# A nanobody against the helices and loops of an Hpt domain

This site on an Hpt domain-containing protein from Roseibium posed a mixed chemical problem. Greasy side chains lay beside exposed loop backbone and a run of charged residues, so a binder had to bury hydrocarbon without stranding polar groups. Every structure and binding outcome here was computed, and none was measured.

Target sequence: MVDAFDGRITELTAAFTKRLAAELDMLEKFGQELENSAADAAMFDRVCHVVHRLAGSSRVFGFGELTAPAQEVETLIANKAAPERIAEGTRQLADDIRRSISH

Starting nanobody: QVKLQESGGGLVQPGESLTLSCAVSVRGFEQARLGWYRQAPGKQREMVASIGTRGRTRYLDSVKGRFTVSRDNTKNTVKLQMNSLKPEDTAIYYCNALLWGGGPLQNYWGQGTQVTVSS

This is the structural model for those sequences.
């Protein structure tokens, strides 16, 4: 019972961590596009889903340091902040992810 | 109803200068990121210069030091000063604004203005 439960948590955490690397790449591309005065609607939608998930789930998987920066990006988007501010928040979140997966 | 209208394109010789101007009709101009893109025949559109709400600029490496982007929030205009023009700068130049539309962030584009640098 306990071993099966621990194994499932380990698998979920590993999947969460693997996703972070792909999400880091996407967030960096999104931030660069904003700084180049560009936006893609599909990318924007994916970023919205990613930051929402990170804000809600990062602590559970041992990445609690990502909660606040993800919430900041989520709030900037919800408040329709200037693209430059969203790019800044996205850069901060990406930096935090990089540190978290690199130790 | 966002409208962008470029002006200032033309035919010049290498080494000469041009100034492109773009009038941007939009609510919230001061909250937009603004830019200039260009597209040469058979090539992909590429960012040339962009300028943020606080004046931070970005430039394509090949134009750095030769081109300067600026904005005037009182006249709702963005300009591109192009000095030391080269034949490889020949392209249609598009003004662009990134700001919130009815949904996600959106780009708005002008019709483009031709810049031709004769060899």
């Amino acid at each position: 019972m306990v071993d099966a439960f621990d194994g499932r948590i380990t698998e979920l955490t590993a999947a969460f961590t693997k996703r972070l690397a792909a999400e880091l790449d996407m967030l960096e591309k999104f931030g660069q596009e904003l700084e180049n005065s560009a936006a893609d609607a599909a990318m924007f939608d994916r970023v919205c889903h990613v930051v929402h998930r990170l804000a809600g789930s990062s602590r559970v998987f041992g990445f609690g340091e990502l909660t606040a920066p993800a919430q900041e990006v989520e709030t900037l988007i919800a408040n329709k902040a200037a693209p430059e501010r969203i790019a800044e928040g996205t850069r901060q979140l990406a930096d935090d992810i990089r540190r978290s997966i690199s130790h | 109803q966002v409208k962008l209208q470029e002006s200032g394109g033309g035919l010049v010789q290498p080494g000469e200068s041009l100034t492109l101007s773009c009038a941007v009709s939009v609510r919230g101009f001061e909250q937009a990121r603004l830019g200039w893109y260009r597209q040469a025949p058979g090539k992909q559109r590429e960012m040339v210069a962009s300028i943020g709400t606080r004046g931070r600029t970005r430039y394509l490496d090949s134009v750095k030091g030769r081109f300067t982007v600026s904005r005037d929030n009182t006249k709702n205009t963005v300009k591109l000063q192009m000095n030391s023009l080269k034949p490889e700068d020949t392209a249609i130049y598009y003004c662009n604004a990134l700001l919130w539309g009815g949904g996600p962030l959106q780009n708005y584009w002008g019709q483009g203005t031709q810049v031709t640098v004769s060899s």

Numbering is sequential along each chain, not an antibody scheme. Changes were always made in the nanobody, each candidate being built on the current lead and compared with it.

## The CDR3 base and the flanking loops

The first candidate carried N107T in CDR3, where asparagine lay against target A38 and hydrogen-bonded to the backbone of A39. The predicted outcome was a gain of affinity, and it became the current lead. Threonine kept those interactions and added backbone bonds at target S37 and A39. Its short, branched side chain probably suited the exposed loop, although some contacts elsewhere lapsed.

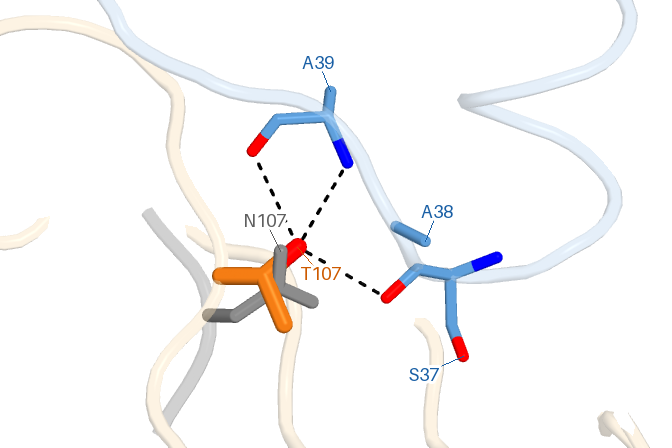
N107T beside target S37, A38 and A39, with the old side chain gray, the new one orange and target residues blue. Throughout, dashed lines are the polar contacts of just the one model drawn; the discussion ignores those that don't recur across predictions.

G52A altered a CDR2 glycine that only grazed target E84. The prediction showed essentially no change from the current lead, which stayed. Alanine was equally peripheral, suggesting room for a methyl group but no use for it.

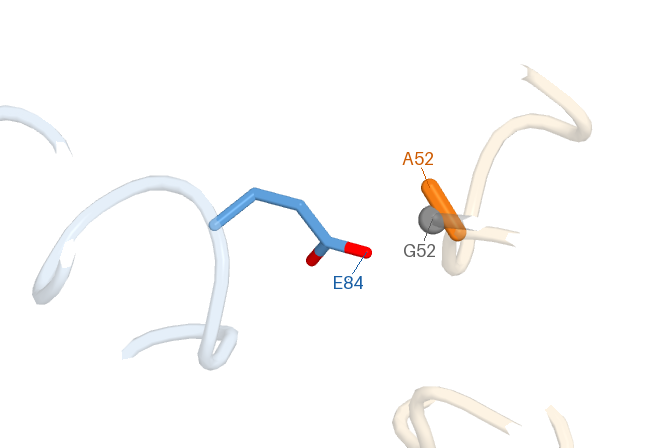
G52A near target E84.

Next came R58S, L98A and T107S together. In CDR2, R58 touched target E35 and hydrogen-bonded to N36. In CDR3, L98 nestled among target L34, S37, A39 and P83, while T107 held the loop backbone. The set seemed to hurt predicted binding badly and was dropped. No reliable pose emerged, so the damage could not be located.

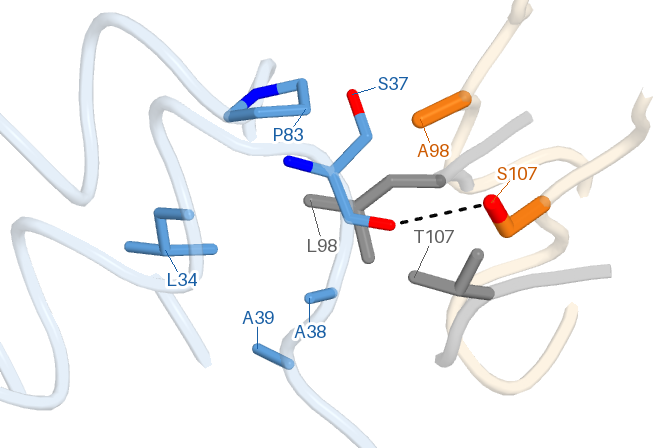
L98A and T107S with target L34, S37, A38, A39 and P83.

Another candidate combined Q31M in CDR1, which skimmed target A82 and P83, with L98F and W100F. The CDR3 tryptophan lay against target F44, I77, K80 and I86 and hydrogen-bonded to the backbone of K80 and A81. A large loss of affinity was predicted, again without a trustworthy pose. Phenylalanine lacks the indole NH and is bulkier than leucine, so either aromatic change might have contributed.

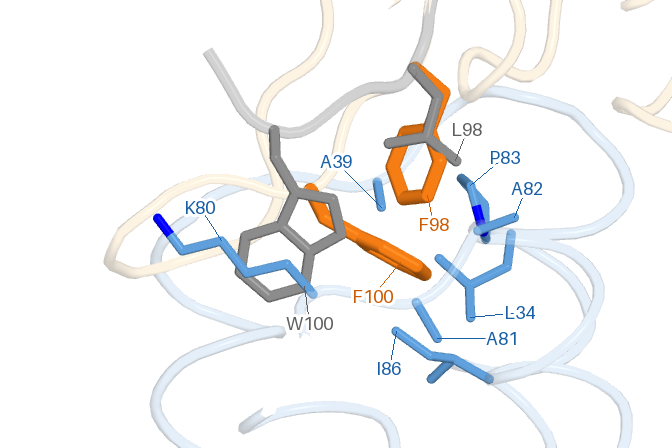
W100F and L98F laid onto the earlier pose, near target L34, A39, K80, A81, A82, P83 and I86.

R58S was then tried alone, removing the arginine that reached target E35 and N36. This was a steep predicted regression from the current lead, and the complex could not be placed with confidence. Serine presumably lacked the reach and charge for this acidic spot. That change could by itself account for the earlier triple's result, leaving L98A and T107S unjudged.

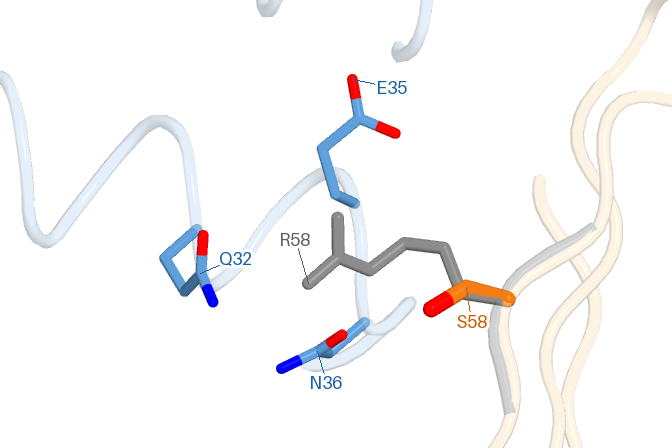
R58S laid onto the earlier pose, beside target Q32, E35 and N36.

Q31E put a charge on the residue skimming target A82 and P83. It seemed to do nothing to predicted binding and was not kept. Glutamate made the same glancing contact, as might be expected at the rim.

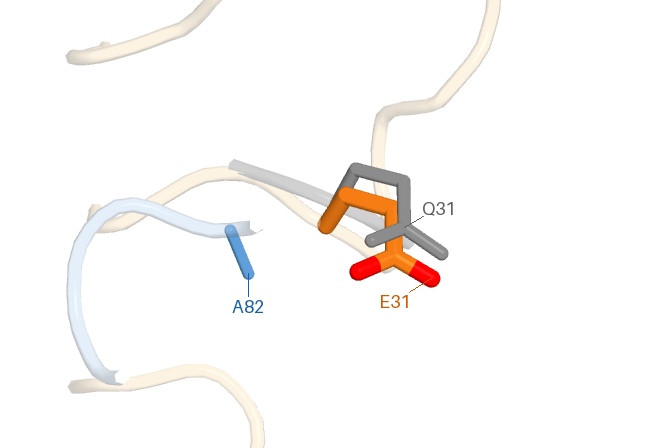
Q31E near target A82.

## The acidic helix and the hydrophobic patch

T53S in CDR2 was paired with P104S in CDR3. The backbone of T53 hydrogen-bonded to target E84, and P104 rested against target A41 and F44. Affinity was predicted to rise, and both changes entered the current lead. The serines kept the E84 bond and the F44 contact, while binder R54 gained a backbone bond to E84 and a salt bridge to target E88. The loops may have settled better, but neither change could be credited alone.

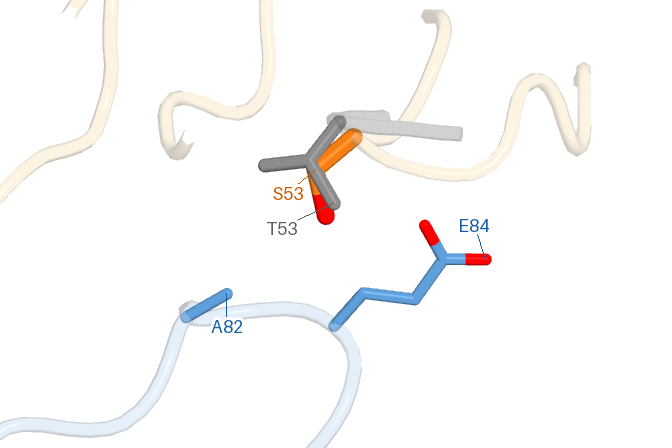
T53S beside target A82 and E84.

R54E, N96L and W100Y followed. Besides those new bonds, R54 touched target R85; CDR3's N96 hydrogen-bonded to target S37, and W100 occupied the patch around target F44. The model showed a large regression from the current lead. E54 made only faint contact, L96 touched S37 without bonding, and Y100 lost target I77, I86 and the backbone bonds. Lost polar anchoring and poorer filling of the patch were plausible causes.

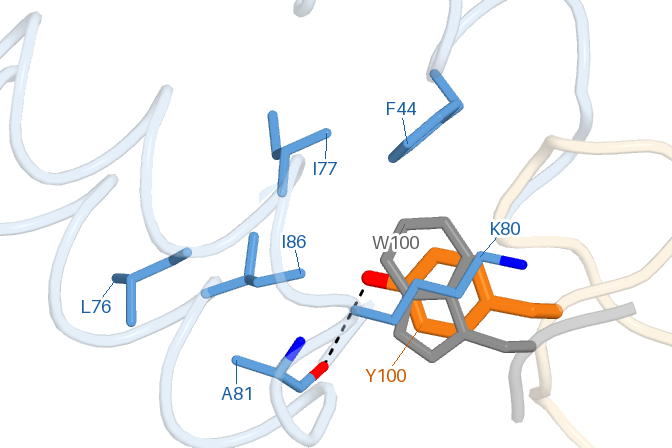
W100Y among target F44, L76, I77, K80, A81 and I86.

R54E appeared again, now with R33A and L99A. R54 still bridged to target E88, CDR1's R33 touched and hydrogen-bonded to target E35 and S37, and CDR3's L99 brushed target P83. The changes seemed to help predicted binding, and all were carried forward. A33 retained contact with S37, A99 had no persistent partner, and E54 kept the backbone bond to E84 despite sitting near the like charges of E84 and E88. The contacts did not explain the gain, but R54E was evidently tolerable in this company.

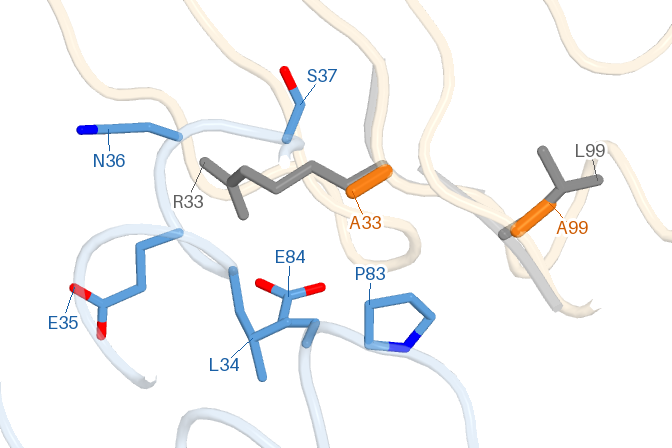
R33A and L99A with target L34, E35, N36, S37, P83 and E84.

A33P and W100F altered the alanine against target S37 and the tryptophan in the hydrophobic patch. The predicted outcome was a large loss of affinity. P33 touched target P83 instead, F100 lost target I77 and the backbone bonds, and binder M47 and S50 let go of the E35–N36 stretch. The missing indole was again a suspect, though proline could also have distorted CDR1.

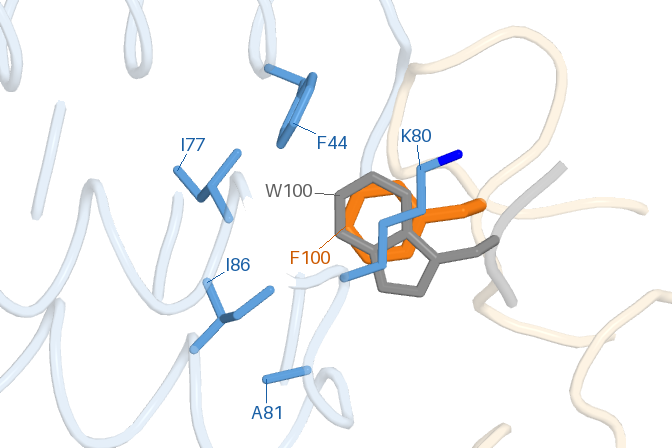
W100F with target F44, I77, K80, A81 and I86.

S53V came with two reversions, E54R and T107N. S53 bonded to target E84 through both side chain and backbone, E54 through its backbone, and T107 contacted target A38 and A39. This was a predicted regression from the current lead. R54 formed salt bridges with E84 and E88 but approached target R85, and binder R56 lost its bridge to E84. V53 could not replace the hydroxyl's bond, and N107 lost A38. The new salt bridges apparently did not cover these costs.

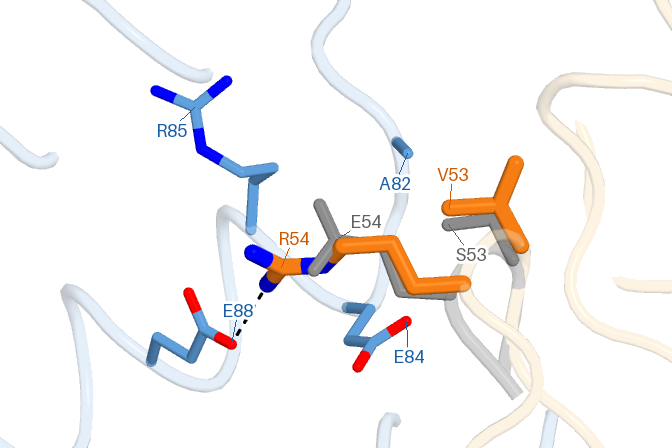
E54R and S53V facing target A82, E84, R85 and E88.

The next candidate held S53I, R56T and L98F. S53 bonded to target E84, CDR2's R56 bridged to E84 and E88 near target R91, and L98 lay between the target's S37 loop and P83. The combination seemed to hurt predicted binding severely. I53 lost the side-chain bond, T56 had no lasting contact, and F98 kept most of leucine's neighbours. Losing the polar grip on the acidic helix was a likely contributor.

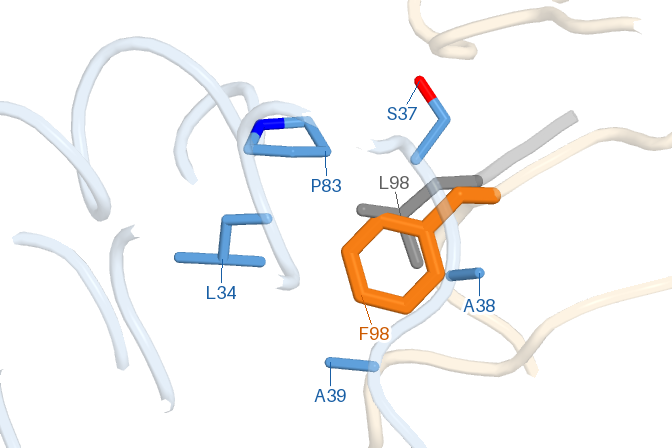
L98F among target L34, S37, A38, A39 and P83.

## The glycines and the interface rim

G52Y and G55D replaced CDR2 glycines that scarcely reached target E84. A loss of affinity was predicted. Y52 bonded to the backbone of target L34 and touched E35, P83 and E84, while D55 found no steady partner. Binder S53 and E54 lost their backbone bonds to E84, suggesting that the loop had been displaced.

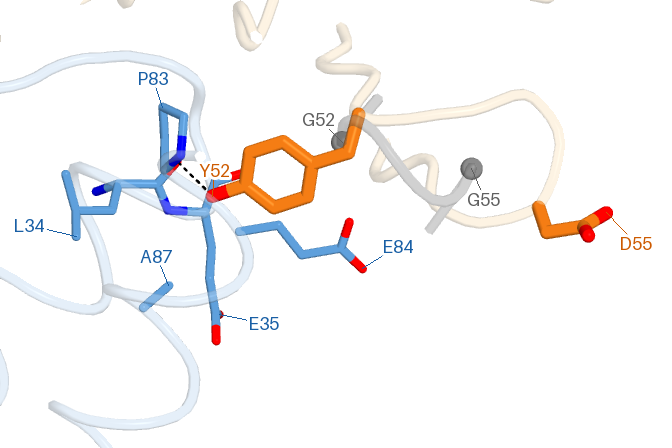
G52Y and G55D with target L34, E35, P83, E84 and A87.

G55N changed only the second of those glycines at the edge of target E84. The prediction was level with the current lead, which stayed. Asparagine remained marginal, so glycine did not appear essential here.

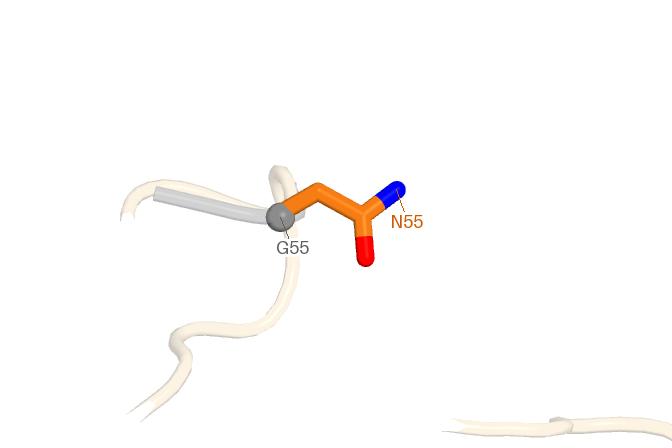
G55N, with no target residue close enough to be drawn.

G35H enlarged a CDR1 glycine that lightly touched target S37. The change seemed to hurt predicted binding greatly. Histidine pressed against S37 and some contacts formed elsewhere, but binder A33 lost S37 and binder S50 lost its bond to the backbone of target E35. The ring probably crowded a close-fitting part of the interface.

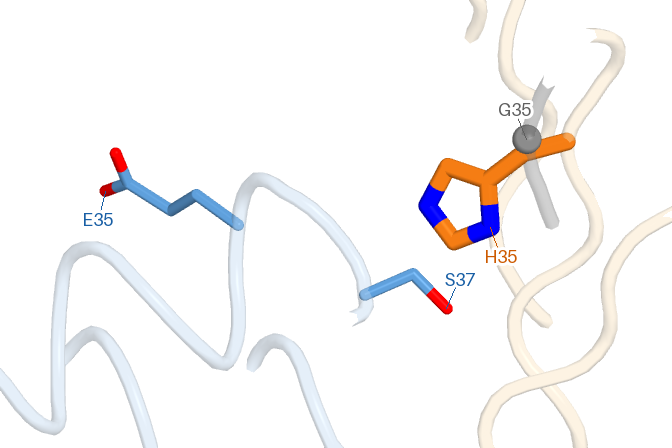
G35H beside target E35 and S37.

Q31W replaced the glutamine, which now rested against target A82. Predicted affinity was about unchanged, and the change was not kept. Tryptophan also reached only A82, so its extra surface apparently went unused.

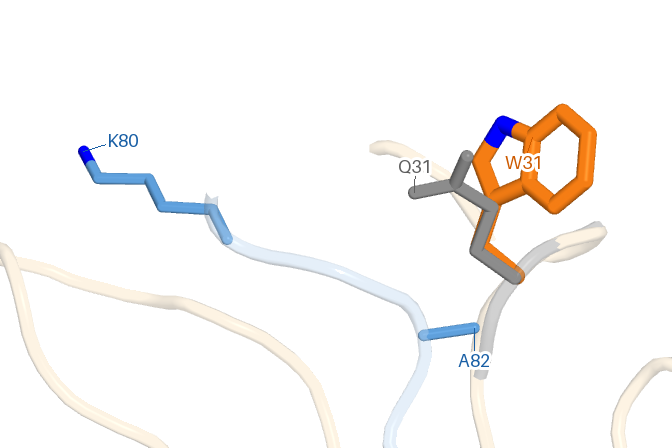
Q31W near target K80 and A82.

L105V shortened a CDR3 leucine lying against target F44. This was a predicted regression from the current lead. Valine still touched F44, while binder R56 lost its bridge to target E84. A shorter side chain may have fitted less snugly, though the contacts did not explain that distant effect.

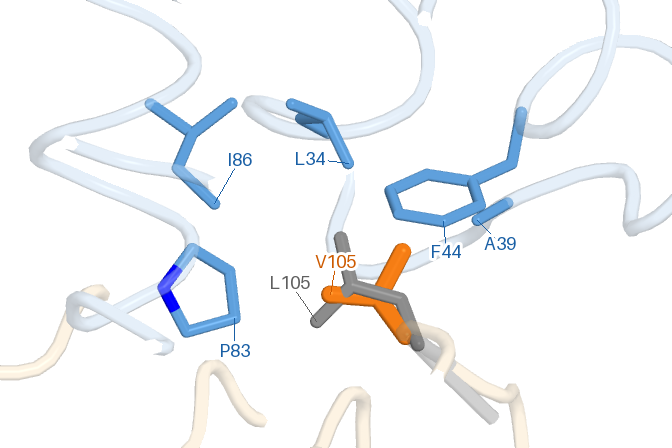
L105V with target L34, A39, F44, P83 and I86.

## What the target wants

The best design carried R33A, T53S, R54E, L99A, P104S and N107T. It was predicted to bind far better than the starting nanobody, with a confidently modelled interface.

Final nanobody: QVKLQESGGGLVQPGESLTLSCAVSVRGFEQAALGWYRQAPGKQREMVASIGSEGRTRYLDSVKGRFTVSRDNTKNTVKLQMNSLKPEDTAIYYCNALAWGGGSLQTYWGQGTQVTVSS

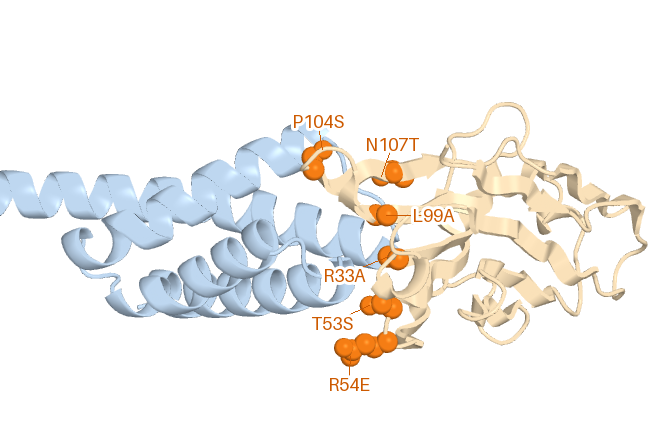
The final complex, with the target pale blue, the binder pale orange and side chains differing from the start as orange spheres.

The predictions favored a hydrophobic CDR3 with well-placed hydrogen bonds. Binder W100 filled the patch at target F44, I77 and I86 while bonding to nearby backbone, and leucines at 98 and 105 completed the surface. Every candidate replacing W100 or L98 fared much worse, though always alongside other changes. Along the target's S37–A39 loop, the models favored compact polar residues, with threonine at binder position 107 and N96 retained.

In CDR2, the predictions most clearly favored the long, positive R58 facing target E35. They also supported, less directly, a small hydroxyl at 53 and arginine at 56 against the acidic helix. Position 54 did not need to complement the local charge, and 31 accepted very different side chains without benefit. The models argued against shortening R58 or L105, against bulk at binder position 35 and possibly 52, and against buying new contacts at the cost of existing backbone hydrogen bonds.